# Designing a nanobody against a plant helical-domain protein

The target is a bifunctional inhibitor/plant lipid transfer protein/seed storage helical domain-containing protein from Mesangiospermae.

Target sequence: MTSKLQTLMWVVFLVTLGEALKPGLSQACPTSYYSALMQLLPCRQAVGPFSPLPPSEACCVVVKSLGQPCLCSIINGPPISGVDRSMAMLLPAKCAANFGPCTPEA

Starting nanobody, numbered sequentially rather than by an antibody scheme: QVQLQESGGGLVQAGGSLRLSCAASGSISSGDFMTWYRQAPGKQREWVATMYDEDIIGYASSVEGRFTLSRDNAKNTVYLQMNSLKPEDTAVYYCNLIRYRTNYWGQGTQVTVSS

Co-folded model of the target and the binder:
């Protein structure tokens, strides 16, 4: 009984994620939006509200690999639990990725 | 509304230096990103450098090591120190401020580097 409830919770979670990712965000990433988001998990320590922690080397490798269009589509996209947008905007500079800030959508 | 005014452009020989200034009307807030872009004739506008915070600055690879951003908060002014200038640095340099979801642009200042 509890495993069926956990399965339903996962199905609901996945469905809500799918709906949040519908606008052409996948076109900006070299992989799917979900894959890019999972690759960015090592950045988690550096993007919490007021986090004093620098991004890890694993995080910065991903930031450089994804590039500005992909990273910015994620940052400007739906809110992500535990991620502060202002802190996430700093990742390119903190990683020395040599690309510019995510511009606001017009 | 924020108004941005660039200054400090001019003609300089290759290997020379210039310092550009961008003065903002009103205070620059901690959430504001101060950016320089440049545009050469017939080319797309190119990102040069951004100050996200006093300690967090990003540079384009073409200028890293040669250009330095700094800020004077008392004057609400950001500076771009450009050293070891090359003819390919010739462009109109634009100051930009990103505040929340809005861009503010200056009118630009011409930099010409002769060989």

All structures and binding effects here are inferred by computation, not observed in experiments.

## 1. Y52I + R101V

What happens when Y52 in CDR2, lying against target L90, A93 and P101, and R101 in CDR3, near the like-charged target R85, both become branched hydrocarbons?

The variant ranks far below the baseline, here the starting design. It has no reliable pose. Losing the broad aromatic ring may outweigh any relief of charge repulsion, though the two effects cannot be separated.

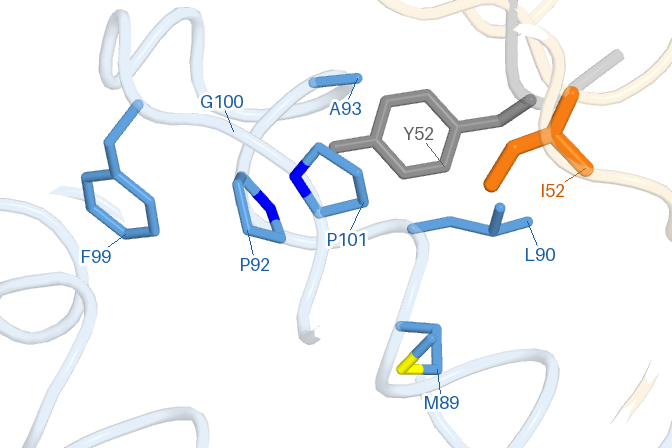
Y52I, overlaid on the baseline's pose near target L90, A93 and P101, with the old side chain gray, the new one orange and target residues blue. Here and below, any dashes link polar atoms that lie close in one sampled model; the text follows the consensus of the predictions, so the two can differ.

## 2. T35I + R101T

Does it help to enlarge T35 in CDR1, which grazes target P101, while replacing the binder's R101 near target R85 with threonine?

The pair is predicted to be severely damaging. No dependable pose emerges to explain why, but removing the like charge is again no guarantee of improvement.

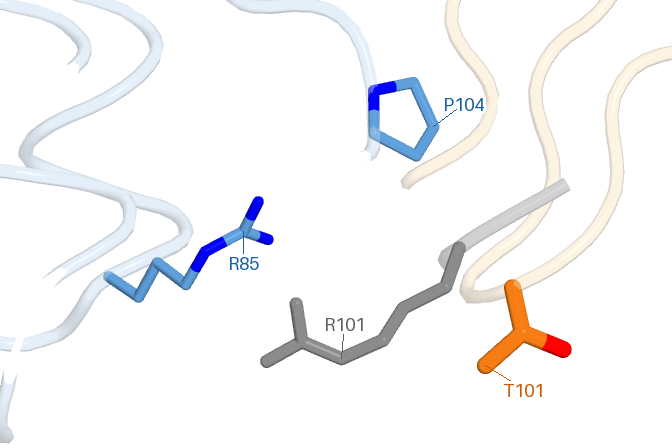
R101T, overlaid on the baseline's pose beside target R85 and P104.

## 3. F33L + G58M

In CDR1, F33 rests on target M89 and L90, while G58 in CDR2 scarcely reaches target A93. How do leucine and methionine fare in their places?

A much weaker binder is expected. M58 reaches target P92, A93 and N98, but L33 trades its helix contacts for target P101. Hydrogen bonds appear elsewhere, while the binder's Y59 loses its bond to target N98. The new contacts may not make up for the displaced ones.

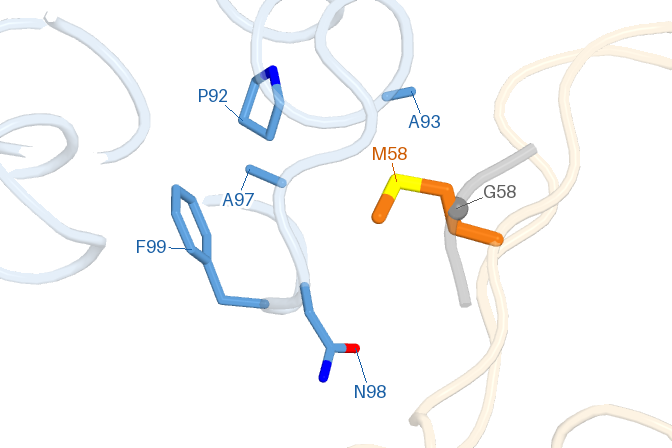
G58M beside target P92, A93 and N98.

## 4. I56Y + Y100W

Is there room for aromatic bulk at I56 in CDR2, which leans on target K94, and for a larger ring at Y100 in CDR3, which brushes target P104?

This variant ranks lower. Y56 still meets target K94, W100 only skims target R85 and P104, and the framework's S61 stops packing against target N98. The larger rings seem to add little useful contact.

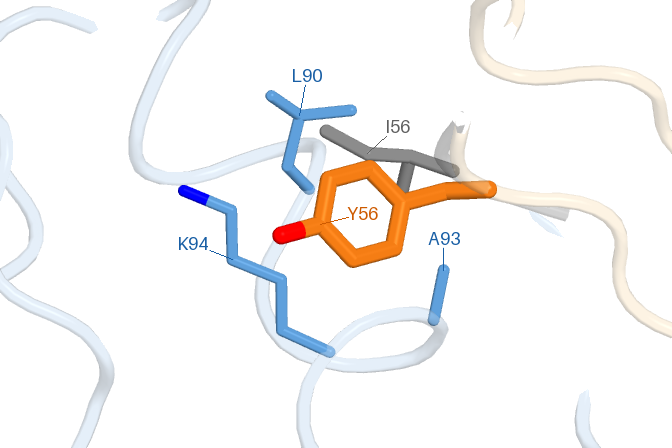
I56Y beside target L90, A93 and K94.

## 5. F33M + I56W

What if flexible methionine replaces F33 against target M89 and L90, and tryptophan replaces I56 against target K94?

The change is predicted to be highly damaging. Both keep their partners, with M33 adding target S86 and P101, and W56 adding target L90 and A93. However, the binder's Y52 leaves target A93 and P101, and its W47 leaves target P101. Wider contact may come at the expense of the neighbors' fit.

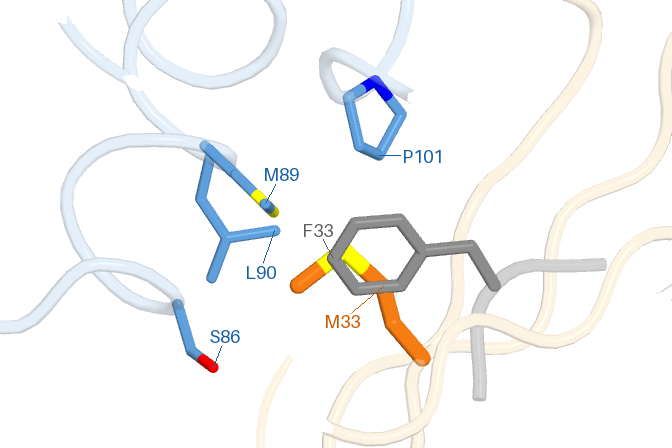
F33M beside target S86, M89, L90 and P101.

## 6. Y59Q + I98Y

Y59 in CDR2 makes a backbone hydrogen bond to target N98, and I98 in CDR3 sits against target P101, T103 and P104. Can glutamine and tyrosine take over?

The ranking falls steeply. The pose is too uncertain to assign contacts. A bulky ring at binder position 98 might crowd the target loop, but either substitution could be responsible.

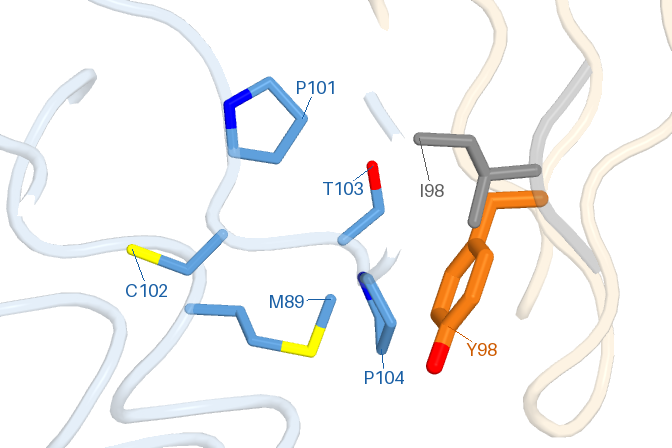
I98Y near target P101, T103 and P104.

## 7. G58N + I98L

What follows from giving an amide to G58, which just reaches target A93, and moving the branch point of I98, which contacts target P101, T103 and P104?

The pair is predicted to be advantageous, and it becomes the baseline. N58 lies against target A93 and hydrogen-bonds to the backbone of target A97, while L98 packs only against target P104. The binder's S61 takes over from Y59 in bonding to target N98. An amide suits exposed loop backbone, which plausibly contributes, although neither substitution is tested alone.

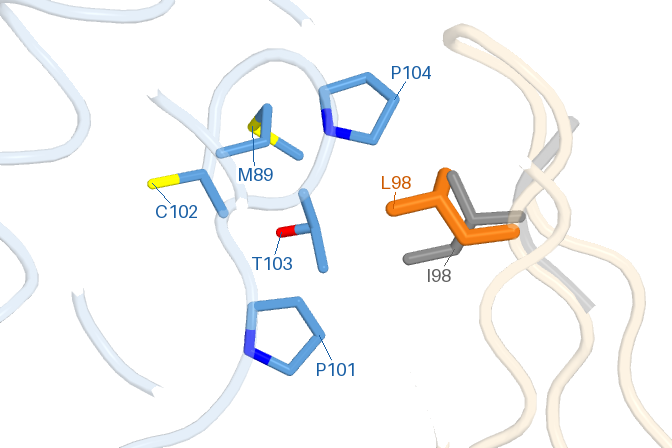
I98L beside target P101, T103 and P104.

## 8. I56A + L98V

Can I56, now only lightly touching target L90, A93 and K94, be trimmed along with L98, which rests on target P104?

The variant is expected to be a far weaker binder. A56 no longer reaches target K94, and V98 shifts to target T103. The binder's S61 loses its hydrogen bonds to target N98, though Y59 regains its own. The shorter side chains may seat the nanobody less snugly.

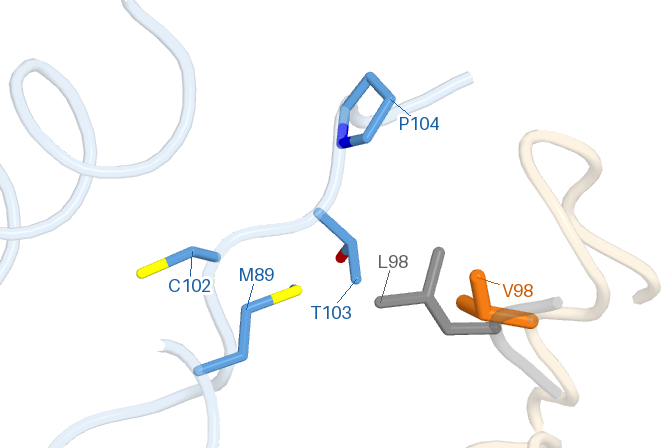
L98V beside target T103 and P104.

## 9. S30D + Y100G

Do peripheral positions matter, such as S30 in CDR1, with no lasting target contact, and Y100, which now grazes target R85?

The variant ranks below the baseline. Neither D30 nor G100 holds a steady contact, so the contacts leave the drop unexplained.

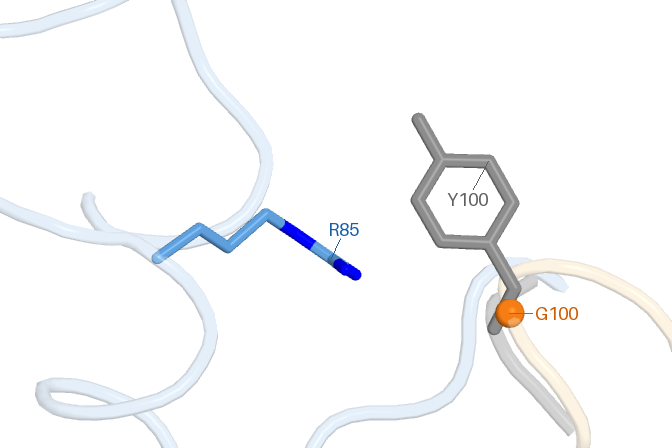
Y100G near target R85.

## 10. L98V + R101Y

The binder's L98 meets target P104, and R101 now lies against both target R85 and P104. How do valine and tyrosine compare?

Weaker binding is predicted. V98 contacts target T103 and P104, while Y101 keeps target R85 but loses P104. Arginine's long side chain may offer packing that offsets its charge, although L98V, shared with variant 8, could also account for the decline.

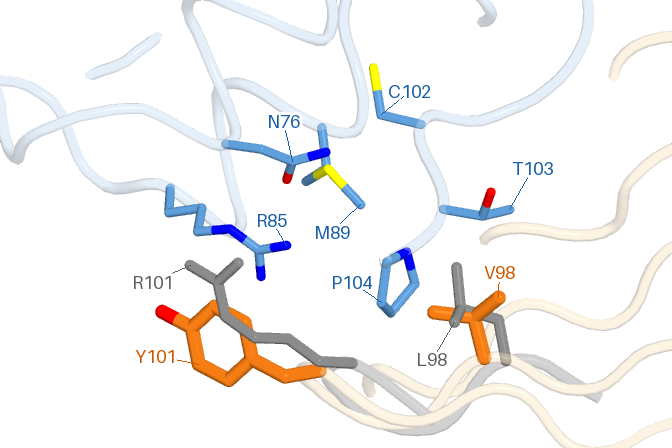
R101Y and L98V beside target R85, T103 and P104.

## 11. Y52H + Y59H

Can histidine stand in for both Y52, against target L90, A93 and P101, and Y59, now in faint contact with target N98?

This pair ranks far lower. No trustworthy pose is found. A smaller, more polar ring may cover the nonpolar patch poorly, but the substitution at binder position 59 clouds that reading.

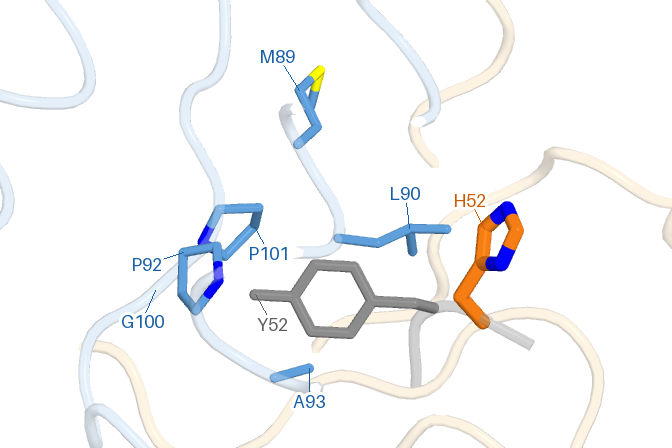
Y52H near target L90, A93 and P101.

## 12. Y100G + N103Q

What happens if Y100, grazing target R85, loses its ring while N103 in CDR3, now skimming target T103 and P104, grows longer?

The combination is predicted to be tolerated, ranking about level with the baseline, which is retained. Q103 settles against target T103 and P104, while G100 remains marginal. Hydrogen bonding to target N98 passes from the binder's S61 back to Y59. Glutamine's reach might offset a cost of glycine, or both effects might be small.

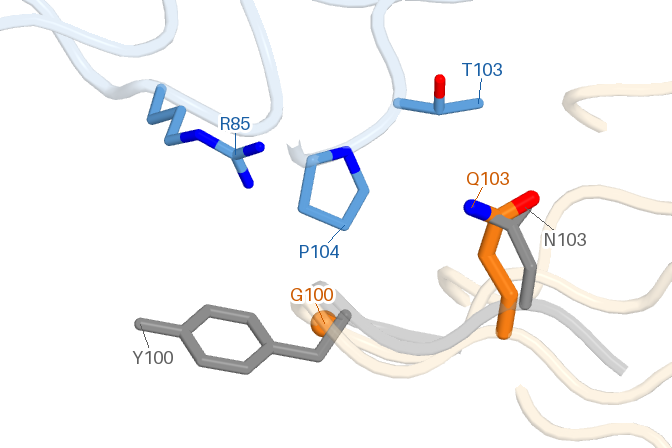
N103Q and Y100G near target R85, T103 and P104.

## 13. F33G + Y100F

What is the effect of removing the ring of F33, now against target M89, L90 and P101, and the hydroxyl of Y100, near target R85?

The variant is expected to bind more weakly. Neither new residue keeps a steady contact, and the binder's T50 and Y52 lose target P101, though W47 regains it. Lost nonpolar packing is a plausible cause. The drop is milder than with leucine or methionine at position 33, so size alone is no explanation.

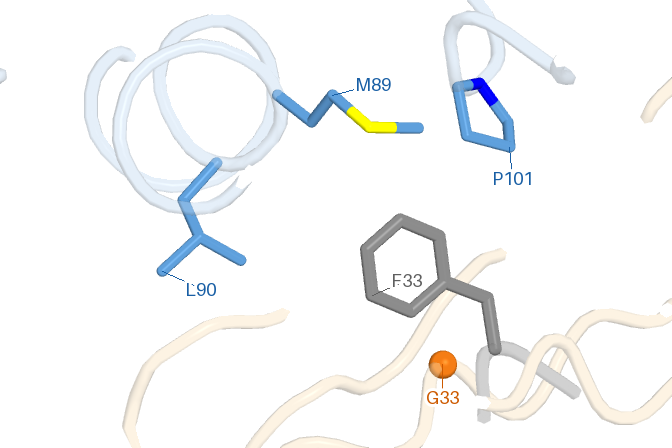
F33G near target M89, L90 and P101.

## 14. Y52F + R101E

Suppose Y52 keeps its ring over target L90, A93 and P101 but loses its hydroxyl, while R101, against target R85 and P104, reverses its charge. What results?

The predicted damage is large. Glutamate could in principle pair with target R85, but no credible pose supports that. The missing hydroxyl, the missing arginine or both may matter.

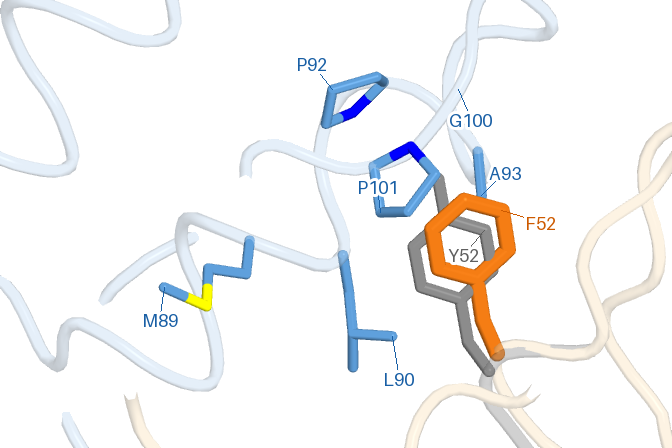
Y52F near target L90, A93 and P101.

## 15. Y59R + N103Q

How does the design respond to arginine at Y59, which hardly contacts target N98, together with glutamine at N103, which skims target T103 and P104?

A stronger binder is expected, and this variant becomes the baseline. Q103 packs against target T103 and P104 and hydrogen-bonds to target E105, although the binder's L98 loses its packing on target P104. R59 remains peripheral. Glutamine's extra length probably helps, but variant 12 has it without that bond or a gain, so the credit stays with the pair.

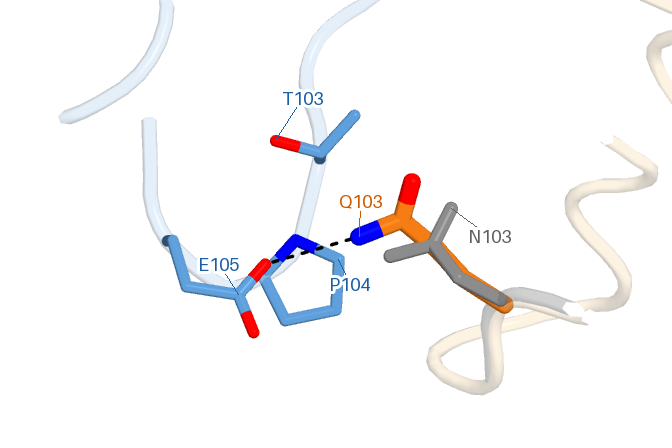
N103Q beside target T103, P104 and E105.

## 16. T50I + R101K

Can isoleucine replace T50 in CDR2, which rests on target P101, while lysine replaces R101 against target R85?

The variant ranks much lower. Its pose is unresolved. Isoleucine may crowd the target proline, or lysine may lack the packing of arginine's flat tip.

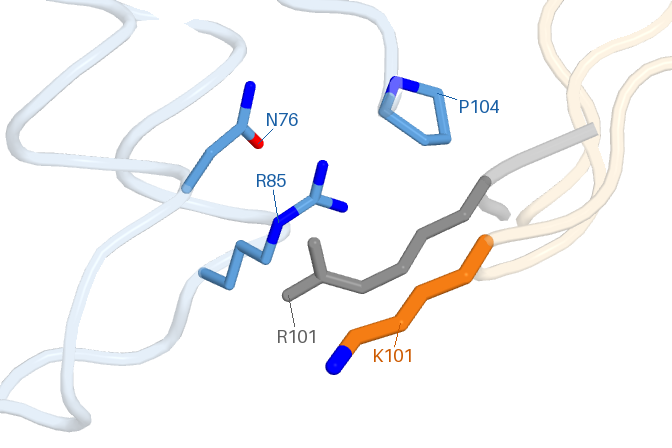
R101K near target N76, R85 and P104.

## What this target wants from a binder

The best design is variant 15, carrying G58N + I98L + Y59R + N103Q. It ranks far above the start, and its interface is predicted with confidence.

Final sequence: QVQLQESGGGLVQAGGSLRLSCAASGSISSGDFMTWYRQAPGKQREWVATMYDEDIINRASSVEGRFTLSRDNAKNTVYLQMNSLKPEDTAVYYCNLLRYRTQYWGQGTQVTVSS

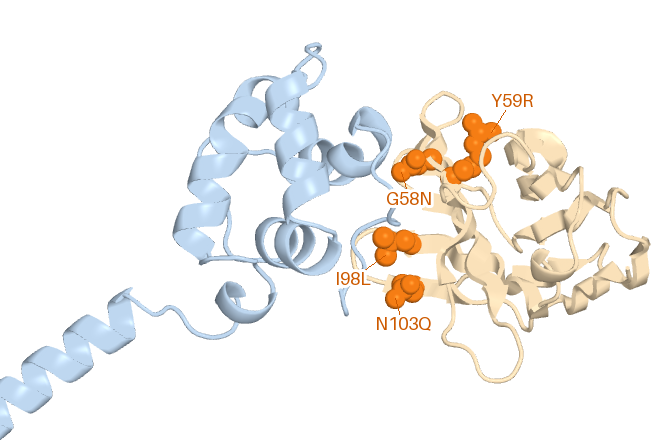
The whole final complex, with the target pale blue, the binder pale orange and side chains that differ from the start as orange spheres.

The predictions favor a largely nonpolar center. The binder's aromatic F33 and Y52 cover target M89, L90, A93 and P101, its small T50 fits against target P101, and its broad W47 lies along target N98, F99 and G100.

Around that center, they favor hydrogen-bonding side chains. The binder's N58 reaches the backbone of target P92 and A97, S61 bonds to target N98, and Q103 bonds to target E105. L98 and R59 accompany these gains without firm contacts of their own in the final model.

The predictions argue against replacing the binder's F33 or Y52, enlarging or shrinking I56, and putting valine or tyrosine at its position 98. They also favor keeping the binder's R101 against target R85 despite the like charge, since every variant replacing it ranks lower. All substitutions are made in pairs, so these preferences are inferences about individual positions.